Scientist: What sort of surface does this nanobody cover?

Colleague: A patch of strands and adjoining loops, with hydrophobic, polar and acidic side chains, on a carboxypeptidase regulatory-like domain-containing protein from Sphaerotilaceae. The structures are computed, and every effect reflects how a predicted interface is rated, with nothing measured.

Scientist: The target sequence is: MELQLLRADGSPAADALVSLSDAPVPMPDLAAVADAAGRVSLELPPLPGRFVFNVWLDGRSHELPCHLATPVDRLVLRLPG

The starting nanobody, our first baseline, is: QVKLQESGGGLVQPGESLTLSCAVSVRLSSIHVNGWYRQAPGKQREMVASILSSGRTTYLDSVKGRFTVSRDNTKNTVKLQMNSLKPEDTAIYYCNAIRNYRGQLVDYWGQGTQVTVSS

In silico complex, binder last:
């Protein structure tokens, strides 16, 4: 699954550190840094359910719960302002 | 538990240089982001420099071109080279590390080292 990370203003959240703290099934520790376009590839299970992402950017941490009704190839996460 | 210990602070004249070092108690390969922050009297702590595990760096605008952050994986240290120091750089400097621990992004901080640039 590819993540597209956006700042509150909609611009790419380049260099954000993303981790996964909860998923529908047990997962190994997953963390990655977004590229200049704000994109991250994570090996997530192709399952519906609750995922919780943690994002660090510019000295601030954010917790982003996400509920997937169906498996997706790409997920957009927008940081709050 | 990650422990960070800063060293290299001191009193210098304007225009002089200092190198801050941060010893890290775990392998740097387990640390995603290292940072240097500073706090001047009566001010809030501000990020001065950060370095990603990829080697990409970010700097506070007022220190760009004067300060350089680096990681030495063999010595397990993070350094801040501070050149052309100014009185406004006077502050306590803190080393920071961010690691993913069981899905949580955890910040670790050192005790700080004083840098004083005489006016």
């Amino acid at each position: 699954m590819e993540l597209q990370l956006l700042r509150a203003d909609g611009s790419p959240a380049a260099d954000a550190l993303v981790s996964l703290s909860d998923a529908p099934v047990p997962m190994p520790d997953l963390a990655a840094v977004a590229d200049a376009a704000g994109r991250v590839s994570l090996e997530l299970p192709p399952l519906p359910g609750r995922f919780v992402f943690n994002v660090w950017l510019d000295g601030r941490s954010h917790e982003l719960p996400c509920h997937l009704a169906t498996p997706v190839d790409r997920l957009v996460l927008r940081l709050p302002g | 538990q990650v422990k960070l210990q800063e060293s290299g602070g001191g009193l210098v004249q304007p225009g002089e240089s200092l190198t801050l070092s941060c010893a890290v108690s775990v392998r740097l390969s387990s640390i995603h982001v290292n940072g240097w922050y500073r706090q001047a009297p009566g001010k809030q702590r501000e990020m001065v420099a950060s370095i990603l595990s990829s080697g990409r760096t970010t700097y506070l605008d007022s220190v760009k071109g004067r300060f350089t952050v680096s990681r030495d994986n063999t010595k397990n240290t993070v350094k801040l080279q501070m050149n052309s120091l100014k009185p406004e750089d006077t502050a306590i400097y803190y080393c920071n590390a961010i690691r993913n621990y069981r899905g949580q992004l955890v910040d670790y901080w050192g005790q700080g080292t004083q840098v004083t640039v005489s006016s």

What does N100W+Q104Y do in the binder's CDR3 loop?

Colleague: That mutant ranks lower, so the baseline stays. Both mutations replace a polar amide with a bulky aromatic side chain. Neither the starting design nor the mutant can be placed reliably on the target, so contacts cannot explain the drop.

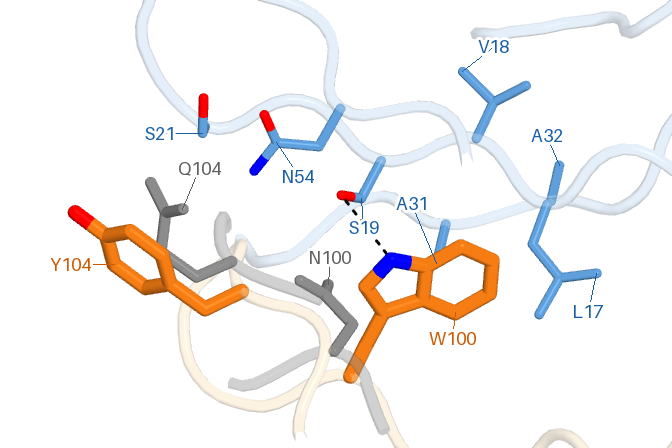
N100W+Q104Y near target L17, S19, S21 and N54, with old side chains gray, new ones orange and target residues blue. The close-ups each come from a single predicted structure, whose polar contacts are dashed; only those that persist from model to model count as bonds in the text.

Scientist: And N100L alone?

Colleague: Predicted binding is about the same, and the mutation is not kept. Leucine is close to asparagine in size but has no polar group. Making this position hydrophobic still leaves the binder's placement uncertain.

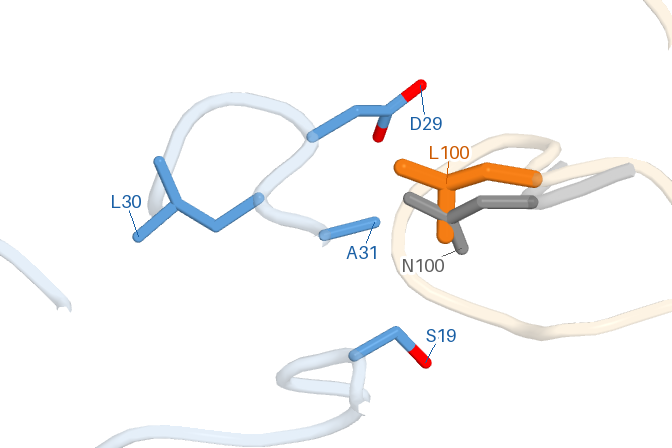
N100L with target S19, D29, L30 and A31.

Scientist: What about L52V, in CDR2?

Colleague: It ranks level with the baseline, so L52 stays. Valine is shorter and branches closer to the backbone, but with no dependable arrangement before or after, there are no contacts to compare.

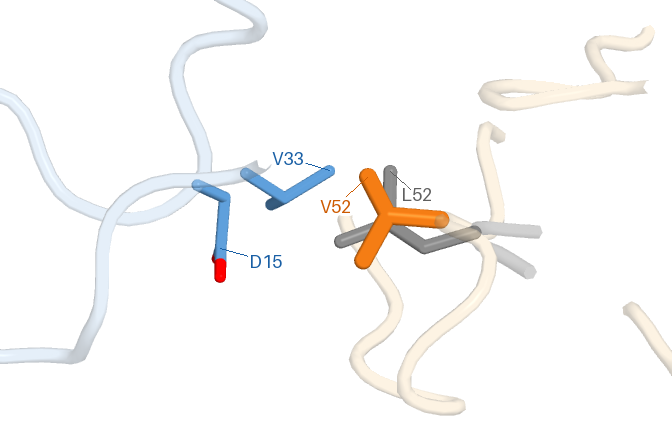
L52V with target D15 and V33.

Scientist: How does L105Y fare, in CDR3?

Colleague: It is predicted to impair binding and is dropped. An aromatic ring with a hydroxyl replaces an aliphatic side chain. The binder still has no settled position, which leaves the cause open.

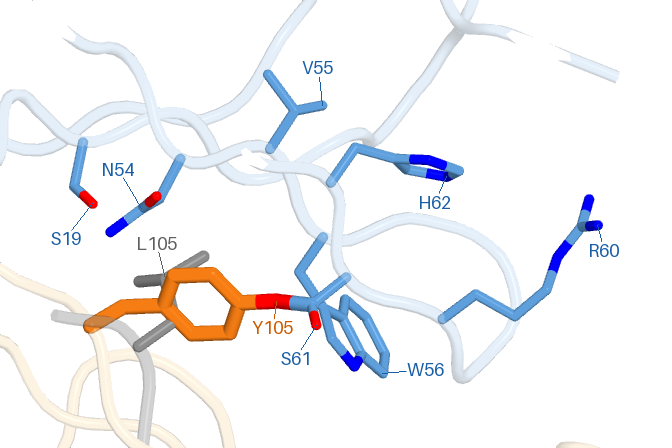
L105Y with target S19, N54, V55 and W56.

Scientist: What happens with Q104R+L105F?

Colleague: The modelled interaction gets far stronger, and this becomes the baseline. The binder now has a well-defined position. Its R104 lies against target S21 and forms a salt bridge with E63, while its F105 nestles among target L17, V18, A31, N54, V55 and W56.

A positive charge suits the glutamate, and a phenyl ring suits that largely hydrophobic patch. Tyrosine's hydroxyl may be costly to bury there, but L105Y also lacks the arginine, so the comparison cannot assign the gain to either mutation.

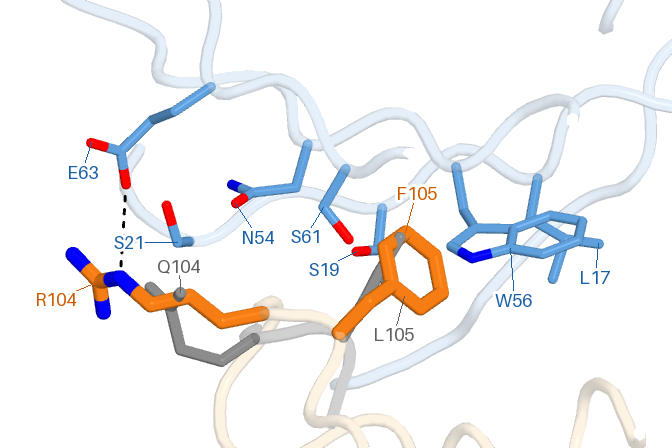
Q104R+L105F with target L17, S21, N54, W56 and E63.

Scientist: What does S50P do in CDR2?

Colleague: The ranking hardly moves, and serine stays. Binder S50 only grazes target W56, and proline has no consistent contact, although binder F105 picks up target S19. The serine's light touch seems to contribute little.

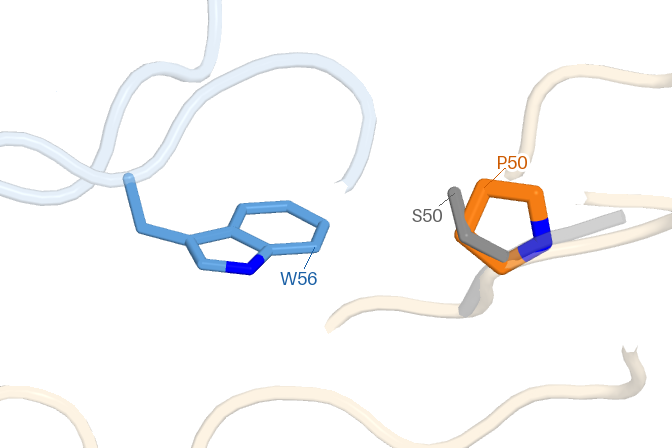
S50P with target W56.

Scientist: And I98L, in CDR3?

Colleague: That is predicted to improve binding, and it joins the baseline. Both side chains rest against target W56, so the contacts alone don't explain the gain. Leucine has the same volume but branches farther from the backbone, which may fit the broad tryptophan ring better.

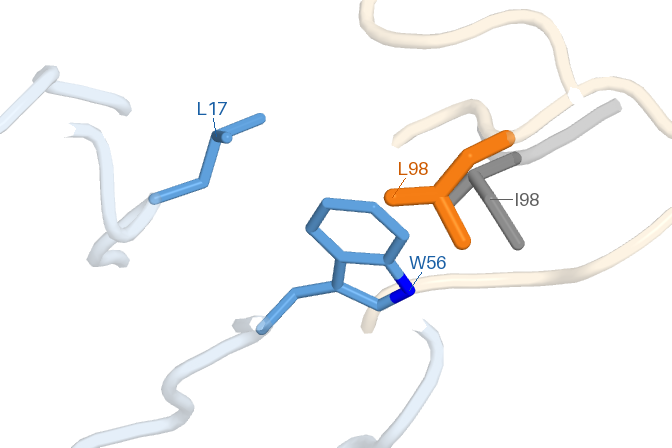
I98L with target L17 and W56.

Scientist: How about H32I+F105M, spanning CDR1 and CDR3?

Colleague: It ranks far lower and is discarded. In the baseline, binder H32 leans on target L17, and binder F105 meets target L17, V18, N54, V55 and W56. The mutant has no reliable placement. Flexible methionine may be a poor substitute for a flat, rigid ring, though H32I could share the blame.

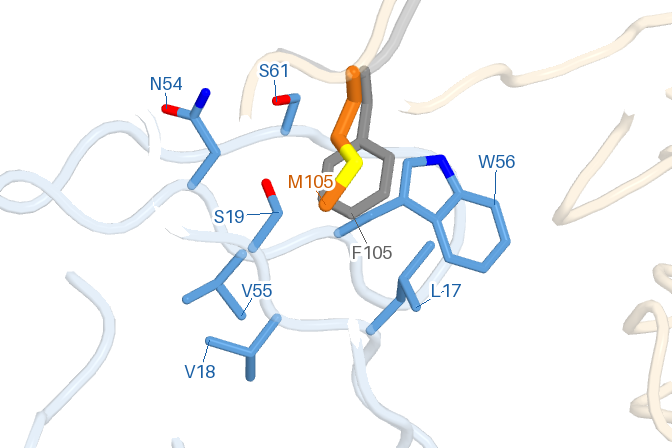
The F105M mutation with target L17, V18, N54, V55 and W56.

Scientist: What comes of H32S+N100V?

Colleague: The pair is predicted to boost binding, and both mutations carry forward. Binder S32 only brushes target L17 and A31, where histidine packs against L17. At binder position 100, a hydrogen bond to target S19 gives way to valine packing against D29 and A31. Binder R104 also gains a salt bridge with target D22.

Compact valine plausibly suits that loop, but the mutations aren't separated. The neutral N100L result is little guide, since it comes from a binder with no settled position.

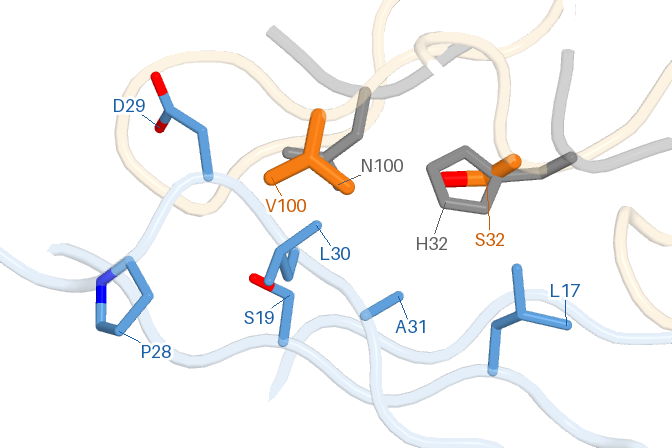
H32S+N100V with target L17, S19, D29 and A31.

Scientist: And R99K+R104N, both in CDR3?

Colleague: Predicted binding is essentially unchanged, so the baseline keeps both arginines. Neither side chain at binder position 99 engages the target steadily. N104 hydrogen-bonds to target S21, giving up the salt bridges with D22 and E63.

Elsewhere, binder S32 gains a hydrogen bond to the backbone of target A31, binder L52 gains packing against target D15 and W56, and binder V100 loses target D29. Either these shifts compensate, or the salt bridges are worth little, as is common where water competes for charges.

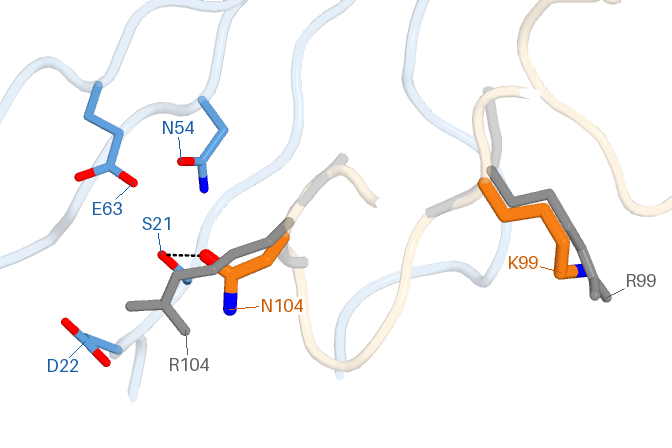
R99K+R104N with target S21, D22, N54 and E63.

Scientist: What is the effect of S32W+R102Q?

Colleague: The modelled interaction gets weaker, and neither mutation is kept. Binder W32 presses against target L17 and A31, which serine only skims. In CDR3, R102 has a backbone hydrogen bond to target D29, whereas Q102 makes just glancing contact with L20, S21 and D29. Binder R104 also loses its salt bridge with target D22.

The lost polar contacts may outweigh the added packing, or tryptophan may itself nudge the binder out of place.

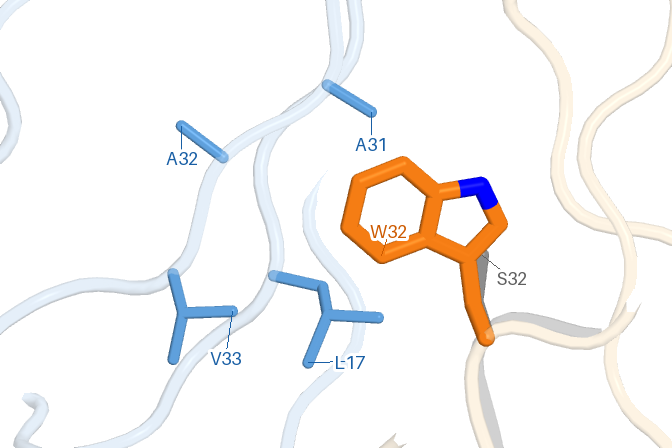
The S32W mutation with target L17, A31, A32 and V33.

Scientist: What about G103Y+F105L, in CDR3?

Colleague: It is predicted to diminish binding sharply, so the baseline stands. Binder G103 makes backbone hydrogen bonds to target S19 and N54, close to where binder F105 covers target L17, A31, N54, V55 and W56. With both replaced, the placement becomes uncertain. Tyrosine may crowd the backbone, and leucine may fill the patch less well, but this pair cannot distinguish those causes.

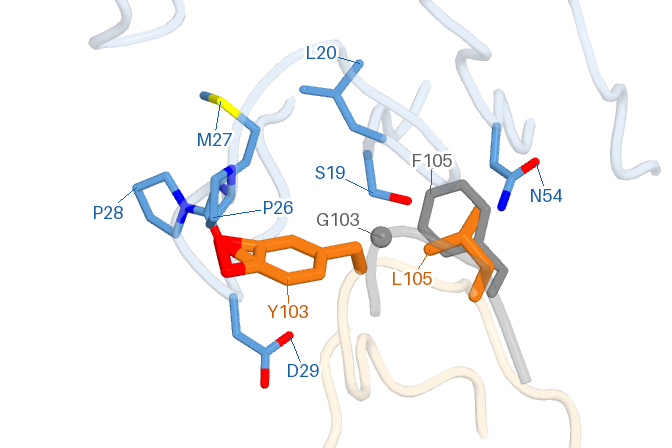
G103Y+F105L with target S19, L20, M27 and N54.

Scientist: And S32A+F105Y?

Colleague: This mutant ranks far lower and is set aside. The light contact of binder S32 with target L17 and A31 and the broad packing of binder F105 give way to a complex with no trustworthy arrangement. One mutation removes a hydroxyl and the other adds one. Since L105Y also ranks lower than its baseline, I suspect the polar group on the ring, although S32A isn't ruled out.

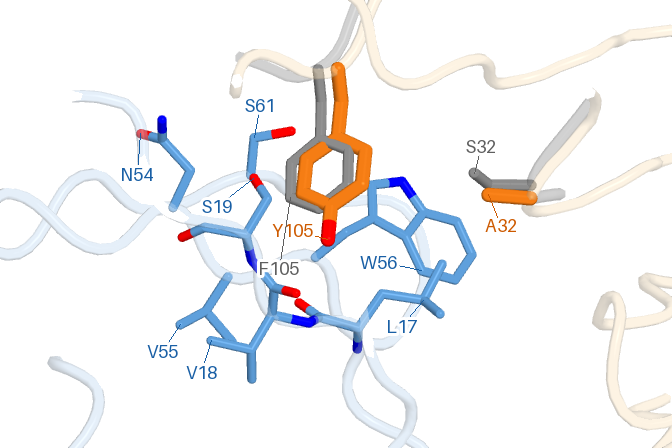
S32A+F105Y with target L17, V18, N54 and W56.

Scientist: How does S54T+T58S do, in CDR2?

Colleague: It ranks higher and becomes the baseline. Binder S54 has no lasting contact, but T54 packs against target V33, and binder L52 gains contact with target D15. Binder position 58 has no steady partner either way. Threonine's extra methyl meeting a valine is a reasonable explanation, though the gain belongs to the pair.

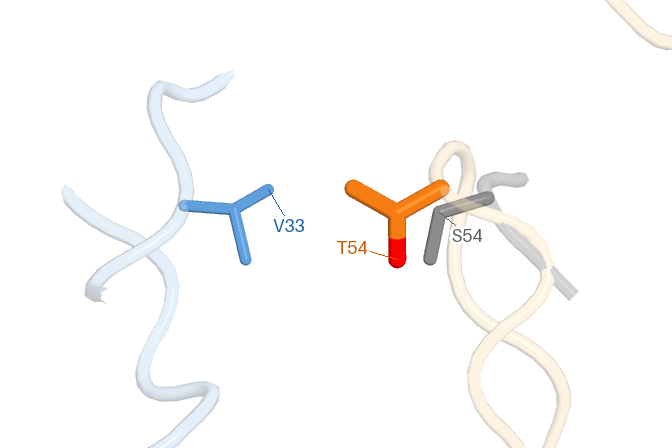
The S54T mutation with target V33.

Scientist: What does G103Y do alone?

Colleague: It is predicted to impair binding severely, so glycine stays. Binder Y103 keeps the backbone hydrogen bonds to target S19 and N54 and adds packing against S21 and M27, so the contacts don't account for the loss. Glycine can adopt backbone angles that strain other residues, which may matter where the loop runs this close to the target.

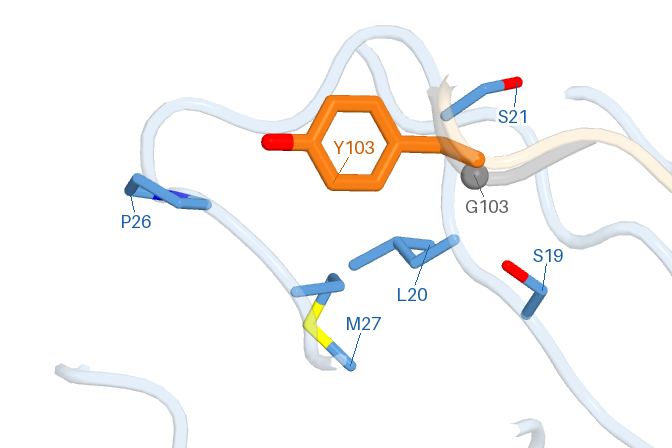
G103Y with target S19, L20, S21, P26 and M27.

Scientist: And V100A?

Colleague: The modelled interaction gets much weaker, and valine is retained. Binder V100 fits against target S19, D29, L30 and A31, whereas alanine scarcely reaches S19, D29 and A31. Packing is also lost between the binder's framework residue M47 and target W56, and between binder L52 and target L17. That suggests valine's bulk helps seat the binder beyond its immediate neighbours.

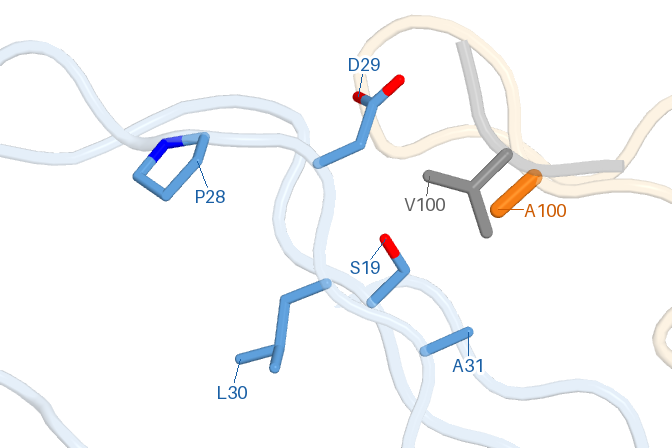
V100A with target S19, P28, D29, L30 and A31.

Scientist: Which design comes out best overall?

Colleague: The one carrying H32S+S54T+T58S+I98L+N100V+Q104R+L105F. It ranks far higher than the start, and its interface is predicted with confidence, though whether it really binds is unknown.

Its sequence is: QVKLQESGGGLVQPGESLTLSCAVSVRLSSISVNGWYRQAPGKQREMVASILSTGRTSYLDSVKGRFTVSRDNTKNTVKLQMNSLKPEDTAIYYCNALRVYRGRFVDYWGQGTQVTVSS

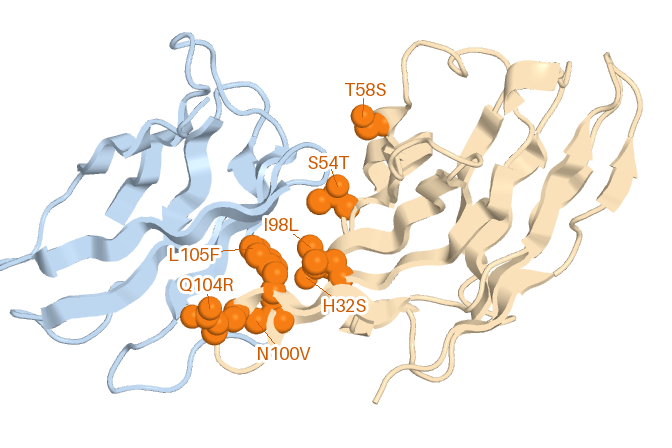
The whole final complex, with the target pale blue, the binder pale orange and side chains that differ from the start as orange spheres.

Scientist: So what does this target want from a binder?

Colleague: The predictions favor an interface built around CDR3. That means phenylalanine at binder position 105 for the hydrophobic patch around target L17 and W56, glycine at 103 with its backbone bonded to target S19 and N54, and valine at 100 against the target loop from D29 to A31. Leucine is preferred to isoleucine at 98, beside target W56. Binder R104 pairs with target E63, but its charge looks optional, since asparagine does about as well alongside R99K.

Around that core, the favored design has a small serine at 32 bonded to the backbone of target A31, and threonine at 54 against target V33, though neither mutation is isolated. The binder's own V33 and M47 add hydrophobic cover on target W56, its L52 meets target D15 and L17, and its R56 forms a salt bridge with target D15.

The predictions argue most directly against tyrosine at 103 and shrinking 100 to alanine. Mutants that replace F105 with tyrosine, methionine or leucine also rank far lower, each with another mutation present, and S32W+R102Q ranks lower despite its added packing. Side chains that fit the available space appear to serve better here than ones that simply touch more of the target.